A glutamate on a helix, with a histidine one turn away on either side, marks the site considered here on the target, a tautomerase family protein from Enterobacterales. The binder is a nanobody with three variable loops, CDR1 to CDR3. All structures and binding effects are computational estimates that experiments would have to confirm.

Target sequence: MPVFTVTLRSTGTLDKKRISAAIHAATITTGYPHNDLFQRFISLDDDSLYVDPTYPDLESPRSANFVLIEAVLSSGSPDARKHLLLESLVHELGLIGVDSNDLMVLFSEIDRLNSSFGGGRRASPVSMSQ

Starting nanobody, the initial working design: QVQLVESGGGLVQAGGSLRLSCAASGFIDNITWMGWYRQAPGKQRELVAAILKDGSIFYADFVKGRFTISRGNAKNTVYLQMNSLSVEDTAVYYCATMAKVPGSNRRVFYWGQGTQVTVSS

Structure prediction before any mutation:
Amino acid sequence: MPVFTVTLRSTGTLDKKRISAAIHAATITTGYPHNDLFQRFISLDDDSLYVDPTYPDLESPRSANFVLIEAVLSSGSPDARKHLLLESLVHELGLIGVDSNDLMVLFSEIDRLNSSFGGGRRASPVSMSQ
Amino acid sequence: QVQLVESGGGLVQAGGSLRLSCAASGFIDNITWMGWYRQAPGKQRELVAAILKDGSIFYADFVKGRFTISRGNAKNTVYLQMNSLSVEDTAVYYCATMAKVPGSNRRVFYWGQGTQVTVSS
């Protein structure tokens, strides 16, 4: 069930279609179903996106190809699964030229049973292999 | 720069057990996790289990407590103990890892050759 929001600089050179494929490959590698594909992209001008070049711990500055990925996950995901997803995102995005120095990944968790994925119905329990 | 070699596959009766092994060699200093994947004929490769450097473990839902991933002492070896096997577990099982390339910020996937597991009814 990961739902991704990808924020890019409008002045960057990254291909959204390639990023989408890389994220999807990472979710499959992490054991999510192949048809679990929910992503949205936001391109922002410099007046709408402020990014510190190195905070908190980078030794070299972020570039115009900065990527923010926010993933909404179902609560109760094991830490190991989240760590594997992060590693897989770094890997797949690296293959298409996204430097890990430019990549910020944040996870948030939601209560699946208080959510709807459509039809006005609350989502089913996680036992369905997500 | 990393080599993975699987062993321990074979033919087993339903309800039986197998233990898979994977040994990593080469430039292994930067391995952050090791895991097992499987691919049945006509199906996509799927994650079975992973163990991270900090010892945390993840299992796919279909494992349902039947399999156990573990790490060997002082070796870059992982094991997959597979119990209560059924016909649906028939697949080629692959060891996988991700490691940093020396002198680079890139991390890359490495895959073993695979070991066949066949479960007969």
């Amino acid at each position: 069930m990961p739902v991704f929001t990808v924020t890019l600089r409008s002045t960057g050179t990254l291909d959204k279609k390639r990023i989408s494929a890389a994220i999807h490959a990472a979710t499959i590698t992490t054991g999510y179903p192949h048809n679990d594909l929910f992503q949205r992209f936001i391109s922002l001008d410099d007046d709408s996106l402020y990014v510190d070049p190195t905070y908190p711990d980078l030794e070299s500055p972020r570039s115009a190809n900065f990527v923010l990925i926010e993933a909404v996950l179902s609560s109760g995901s094991p830490d190991a699964r989240k760590h594997l997803l992060l590693e897989s995102l770094v890997h797949e995005l690296g293959l298409i030229g996204v430097d890990s120095n430019d990549l910020m990944v944040l996870f948030s968790e939601i209560d699946r049973l208080n959510s709807s994925f459509g039809g006005g119905r609350r989502a089913s329990p996680v036992s369905m292999s997500q | 720069q990393v080599q993975l070699v699987e062993s321990g596959g074979g033919l087993v009766q339903a309800g039986g057990s197998l233990r898979l092994s994977c040994a990593a060699s080469g430039f292994i200093d930067n391995i952050t996790w090791m895991g097992w994947y499987r691919q049945a004929p006509g199906k996509q490769r799927e994650l079975v289990a992973a163990i991270l450097k900090d010892g945390s473990i993840f299992y796919a839902d279909f494992v349902k407590g039947r399999f156990t991933i573990s790490r060997g002492n002082a070796k870059n070896t992982v094991y997959l103990q597979m119990n209560s096997l059924s016909v649906e577990d028939t697949a080629v099982y692959y060891c996988a890892t991700m490691a940093k390339v020396p002198g680079s910020n890139r991390r890359v996937f490495y895959w073993g050759q695979g070991t066949q597991v066949t479960v007969s009814s």

Trial 1 makes S56F in CDR2 and R106E in CDR3, and computed binding goes down. A small hydroxyl side chain becomes aromatic and a positive charge turns negative. Neither the starting nanobody nor this variant can be placed reliably on the target, so contacts cannot explain the loss.

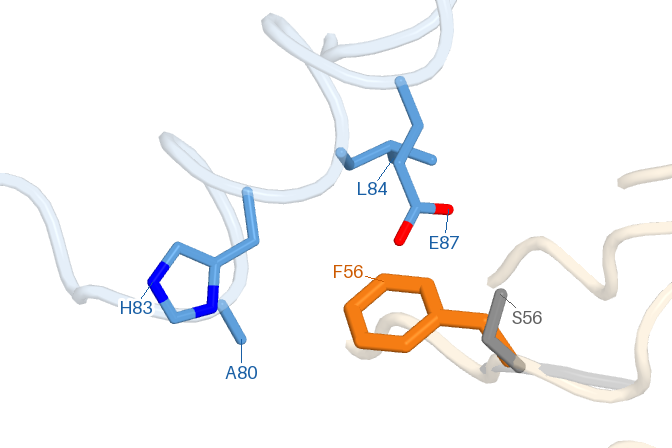
S56F near target A80, H83, L84 and E87, with the old binder laid onto the new pose (old side chain gray, new one orange, target residues blue). Dashes in these pictures mark polar contacts in a single prediction; only those that persist from model to model count as bonds in the text.

Predicted affinity falls in trial 2, which combines V108T and F109R. Adjacent hydrophobic residues in CDR3 become polar and positively charged, respectively, and the binding mode remains undefined.

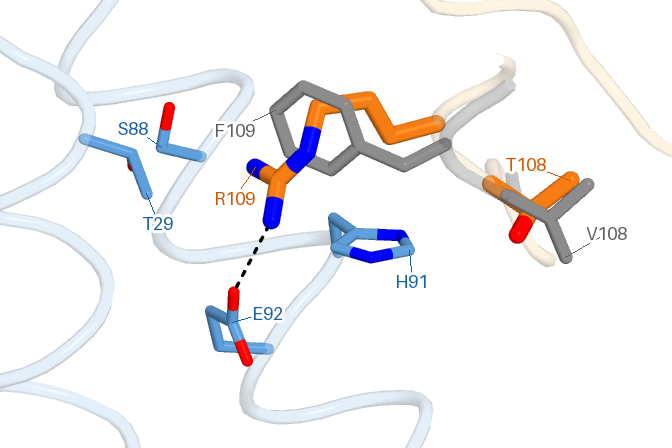
V108T and F109R with target T29, S88, H91 and E92.

Trial 3 pairs W33I in CDR1 with F58E in CDR2 and is expected to reduce affinity. Both mutations remove aromatic rings, which may cost packing surface, although there is no dependable pose to confirm this.

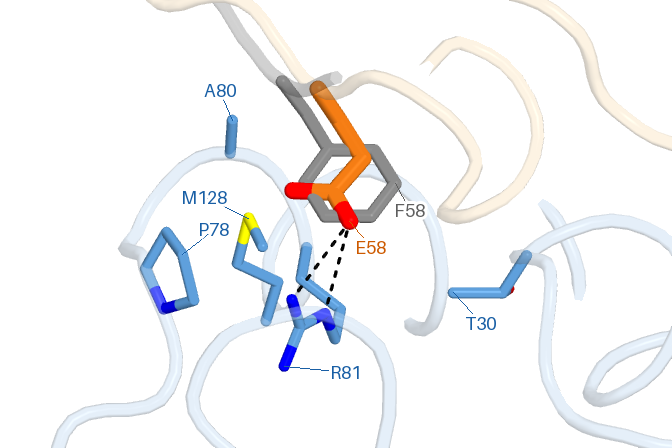
F58E beside target T30, P78, A80 and R81.

With S56L and N105R in trial 4, predicted affinity is essentially unchanged. A hydrophobic side chain in CDR2 and an extra positive charge in CDR3 leave the placement uncertain, and neither is kept.

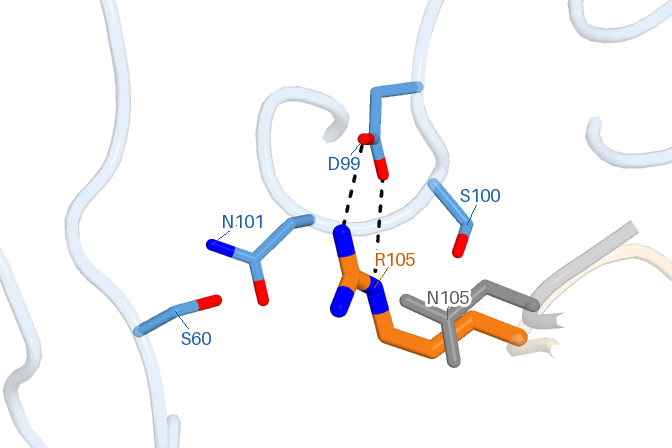
N105R near target D99, S100 and N101.

Trial 5 introduces L52N in CDR2 and M98Y in CDR3, and computed binding goes down. An amide replaces a hydrophobic side chain, and a bulky ring replaces flexible methionine. No contacts can be assigned to either position.

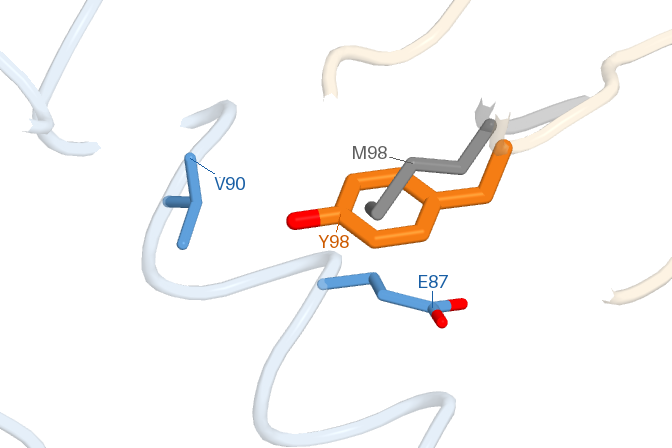
M98Y with target E87 and V90, the old binder superimposed on the new pose.

T32G in CDR1 and M98L, tested in trial 6, are expected to reduce affinity. Glycine removes a hydroxyl and may loosen the loop, while leucine keeps position 98 hydrophobic. With the pose unresolved, the cause stays open.

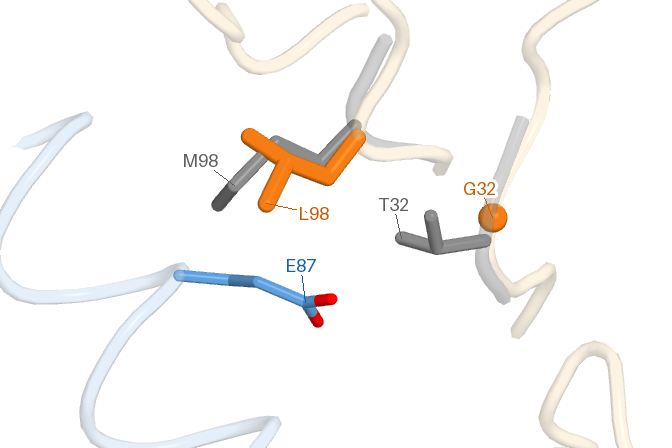
T32G and M98L around target E87, the old binder laid onto the new pose.

In trial 7, S56W accompanies F109N, and predicted affinity falls. CDR2 gains a large ring and CDR3 loses one, again without a credible binding mode. The starting nanobody remains the working design.

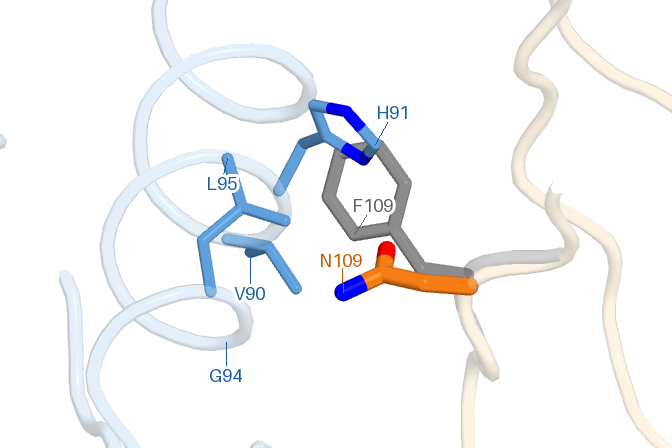
F109N near target V90, H91, G94 and L95, the old binder superimposed on the new pose.

Trial 8 combines M98I with F109R, and the modelled interface improves. The nanobody now adopts a well-defined pose, in which I98 packs against target E87. R109 lies against target T29 and H91, hydrogen bonds to T29 and S88, and forms a salt bridge with E92. Arginine suits this polar patch because its long stem can pack while its charged tip donates hydrogen bonds. Yet F109R also appears in the unfavorable trial 2, so either I98 contributes here or V108T is costly there. Both M98I and F109R enter the working design.

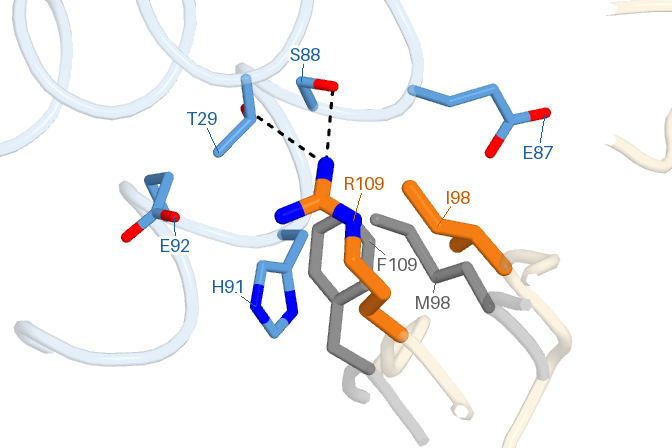
M98I and F109R with target T29, E87, S88, H91 and E92.

Computed binding goes down sharply in trial 9, with T32F and F58D. In the working design, T32 hydrogen bonds to target H83 and E87, and F58 rests against target P78 and R81. The variant has no reliable pose. A phenylalanine side chain cannot make threonine's hydrogen bonds and may crowd the helix, though the two mutations are not tested separately.

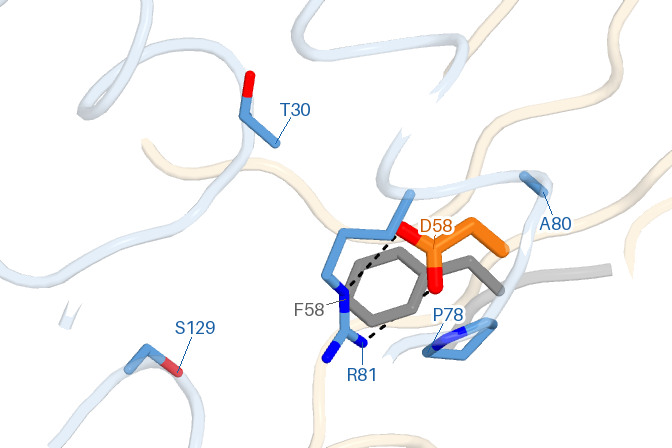
F58D beside target T30, P78, A80 and R81.

Trial 10 adds N105D and V108E to CDR3, and predicted affinity falls steeply. Beforehand, N105 only grazes target D99, S100 and N101, and V108 only grazes target H91. Afterwards the pose is uncertain. Such light contacts hardly explain the loss, although repulsion between binder D105 and target D99 may contribute.

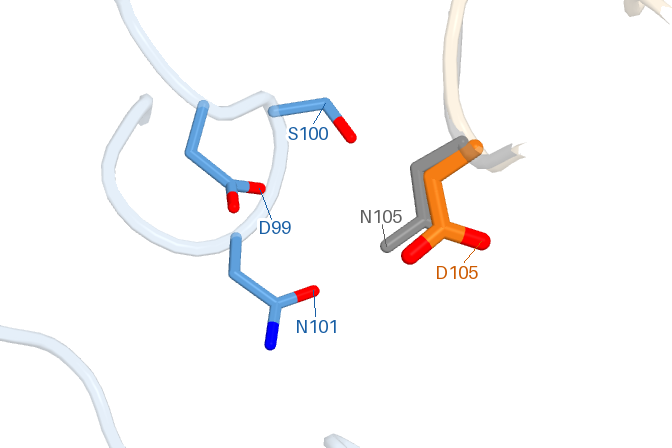
N105D near target D99, S100 and N101, the variant laid onto the earlier design's pose.

The same positions become N105S and V108D in trial 11, and the modelled interface deteriorates. S105 gains a hydrogen bond to target D99 and a backbone hydrogen bond with S100, while binder D108 stays at the margin of target H91. These contacts do not account for the decline. An acid at binder position 108 is common to this trial and the previous one, and may pay a cost for shedding water without gaining a strong partner.

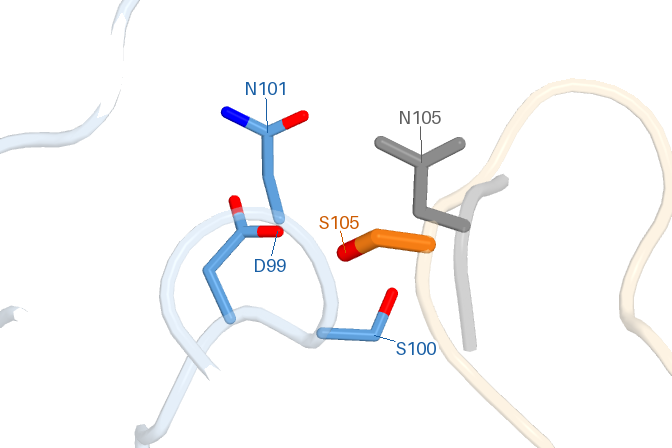
N105S with target D99, S100 and N101.

Trial 12 tests F58Y and R106I, and computed binding holds about level. Y58 retains the packing against target P78 and R81, extends it to A80 and hydrogen bonds to R81. Binder R106 only brushes target G94 and L95, and its replacement makes no lasting contact. The added interactions bring no net predicted benefit, so the working design is unchanged.

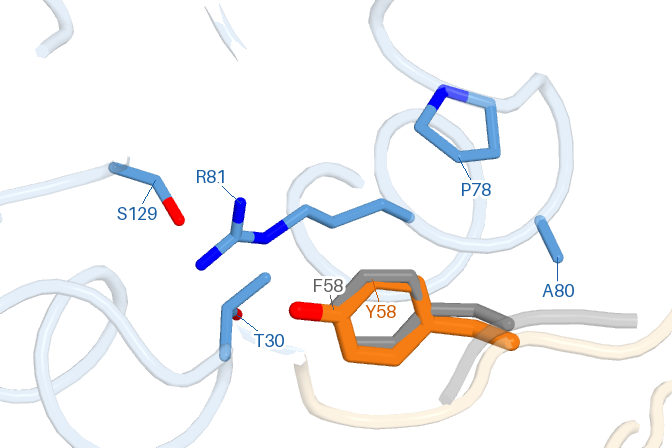
F58Y beside target P78, A80 and R81.

T32D and I98L in trial 13 are expected to reduce affinity greatly. The pose in which T32 bonds to target H83 and E87, and I98 packs against the same glutamate, is no longer well supported. Aspartate would put a negative charge beside target E87, a plausible source of repulsion, and leucine's different branching may also fit less well.

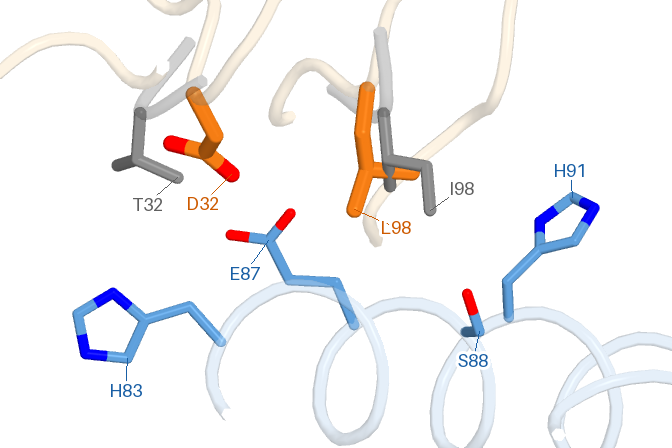
T32D and I98L with target H83, E87, S88 and H91.

Trial 14 makes S56T and R109Y, and predicted affinity falls by a wide margin. S56 has only a glancing contact with target A80, whereas R109 engages target T29, S88, H91 and E92. The variant cannot be placed with confidence. Losing arginine's charge and reach is the likelier cause, though a cost from T56 is not excluded.

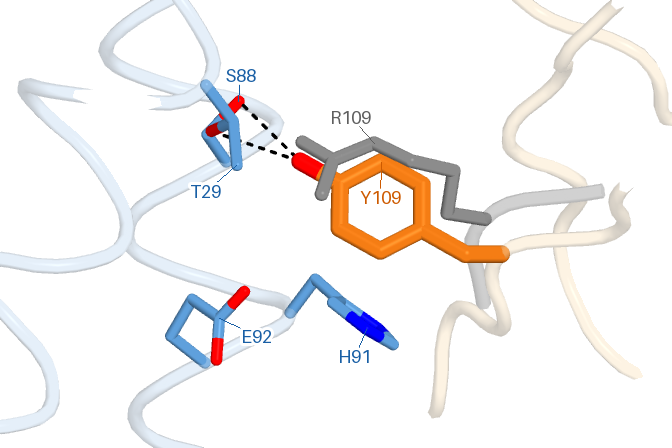
R109Y with target T29, S88, H91 and E92.

The modelled interface deteriorates severely when trial 15 introduces L52F and F58K. L52 had packed against target A80 and H83, and F58 against target P78 and R81, but the binding mode now becomes indistinct. The ring may be too large for leucine's space, and lysine would bring a like charge close to target R81.

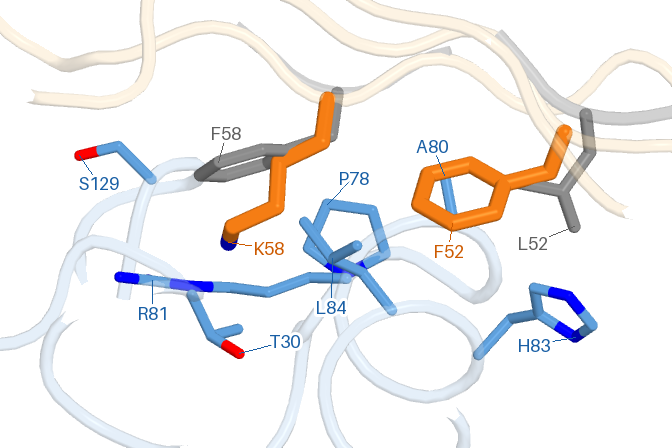
L52F and F58K near target P78, A80, R81, H83 and L84, the variant laid onto the earlier design's pose.

Trial 16 pairs F58D with R107F, and predicted affinity rises sharply. D58 keeps the packing against target P78 and R81, adds A80, and forms a salt bridge with R81 that phenylalanine cannot offer. Binder position 107 gives up a salt bridge with target E87, but its new ring packs against target V90 and S100, and the backbone hydrogen bond with H91 persists. Nearby, binder N105 now packs against target D99.

The gain plausibly comes from matching a charge at one end of the site and covering nonpolar surface at the other, but neither mutation can be credited alone. The result also points to T32F as the likelier liability in trial 9, which shares F58D. The working design takes on F58D and R107F.

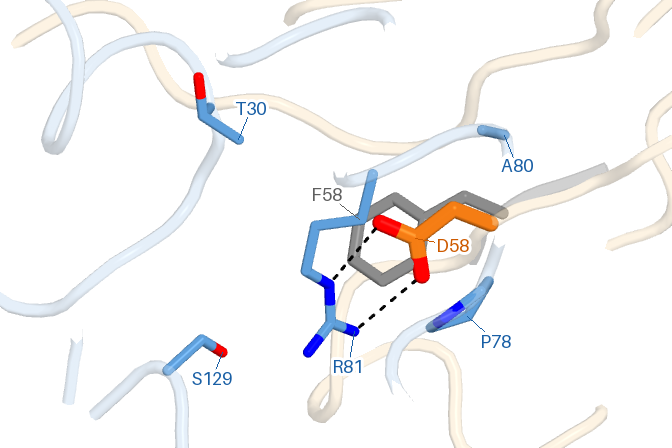
F58D with target T30, P78, A80 and R81.

With W33F and F107Y in trial 17, computed binding goes down heavily. W33 had packed against target H83 and L84 and hydrogen bonded to E87, while F107 had covered target V90 and S100. No dependable pose remains. Phenylalanine is smaller than tryptophan and lacks its ring NH donor, and tyrosine adds a hydroxyl that may be poorly accommodated near target V90. Either change could be responsible.

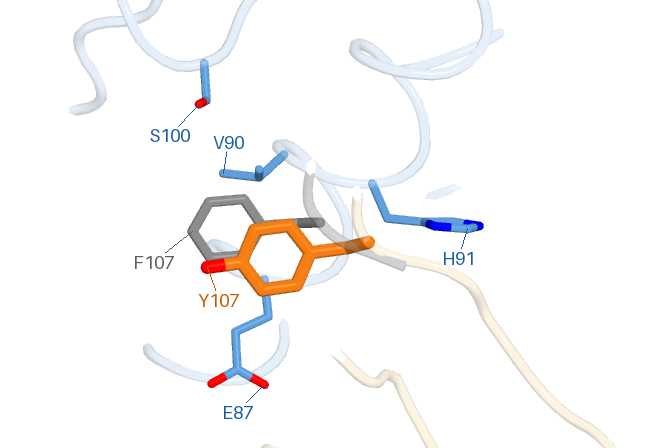
F107Y near target E87, V90, H91 and S100.

Trial 18 combines I98L and N105S and is expected to reduce affinity substantially. L98 still packs against target E87 and also reaches H91. S105 hydrogen bonds to target S100 but loses asparagine's hydrogen bond and packing with D99. Elsewhere, binder T32 and W33 lose their contacts with target H83, binder L47 shifts from target L84 to G31, and binder A50 and L52 pick up target L84. These modest substitutions seem to shift the nanobody's seating, with the new contacts failing to compensate for the old. Neither is kept.

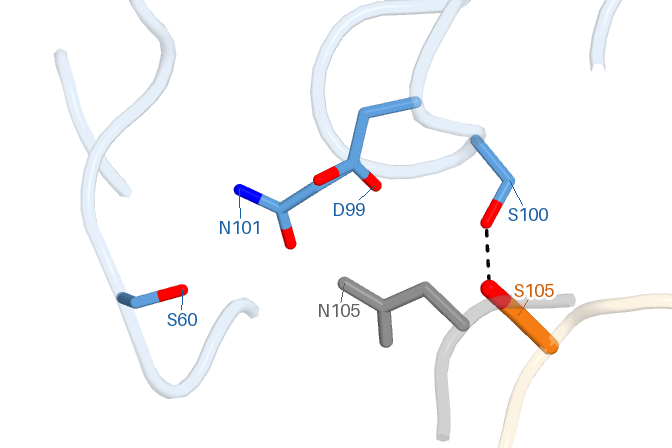
N105S beside target D99, S100 and N101.

The best design overall is that of trial 16, which carries F58D, M98I, R107F and F109R. Its interface is modelled with confidence, and its predicted affinity is far above that of the starting nanobody.

Final sequence: QVQLVESGGGLVQAGGSLRLSCAASGFIDNITWMGWYRQAPGKQRELVAAILKDGSIDYADFVKGRFTISRGNAKNTVYLQMNSLSVEDTAVYYCATIAKVPGSNRFVRYWGQGTQVTVSS

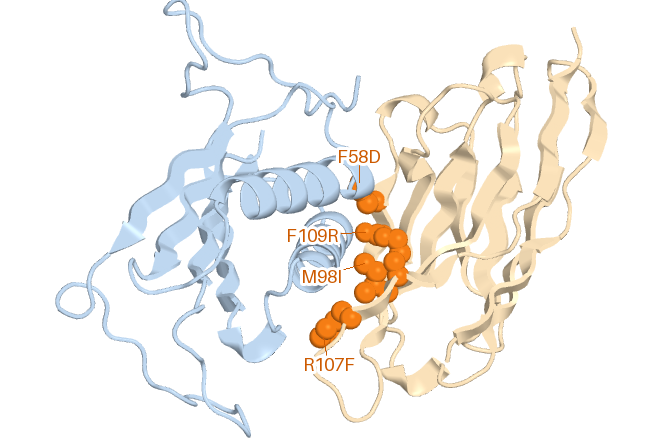
The whole final complex, with the target pale blue, the binder pale orange and the side chains that differ from the start as orange spheres.

The predictions favor a binder that follows the target helix around E87 and grips both ends of the site. At the center, binder T32 and W33 hydrogen bond to target E87, I98 packs against it, and L52 covers target A80 and H83. At one end, binder position 58 is best served by aspartate facing target R81, at least in the company of F107. At the other, the models favor that nonpolar ring against target V90 and S100, with the neutral amide of binder N105 beside target D99. Binder position 109 suits arginine, which in the final design hydrogen bonds to target T29 and S88 and packs against T29 and H91. The nanobody framework extends the interface, with Y37, Q44 and L47 meeting target T29, H34 and L84, respectively.

The predictions disfavor designs that replace binder T32 or W33, put an acid at 105 or 108, or place lysine at 58 opposite the target's arginine. Even conservative mutations such as I98L, L52F and F107Y accompany large predicted losses. Because every trial changes two positions, these preferences are inferences from pairs, and a mutation from a losing pair can still belong in a better design.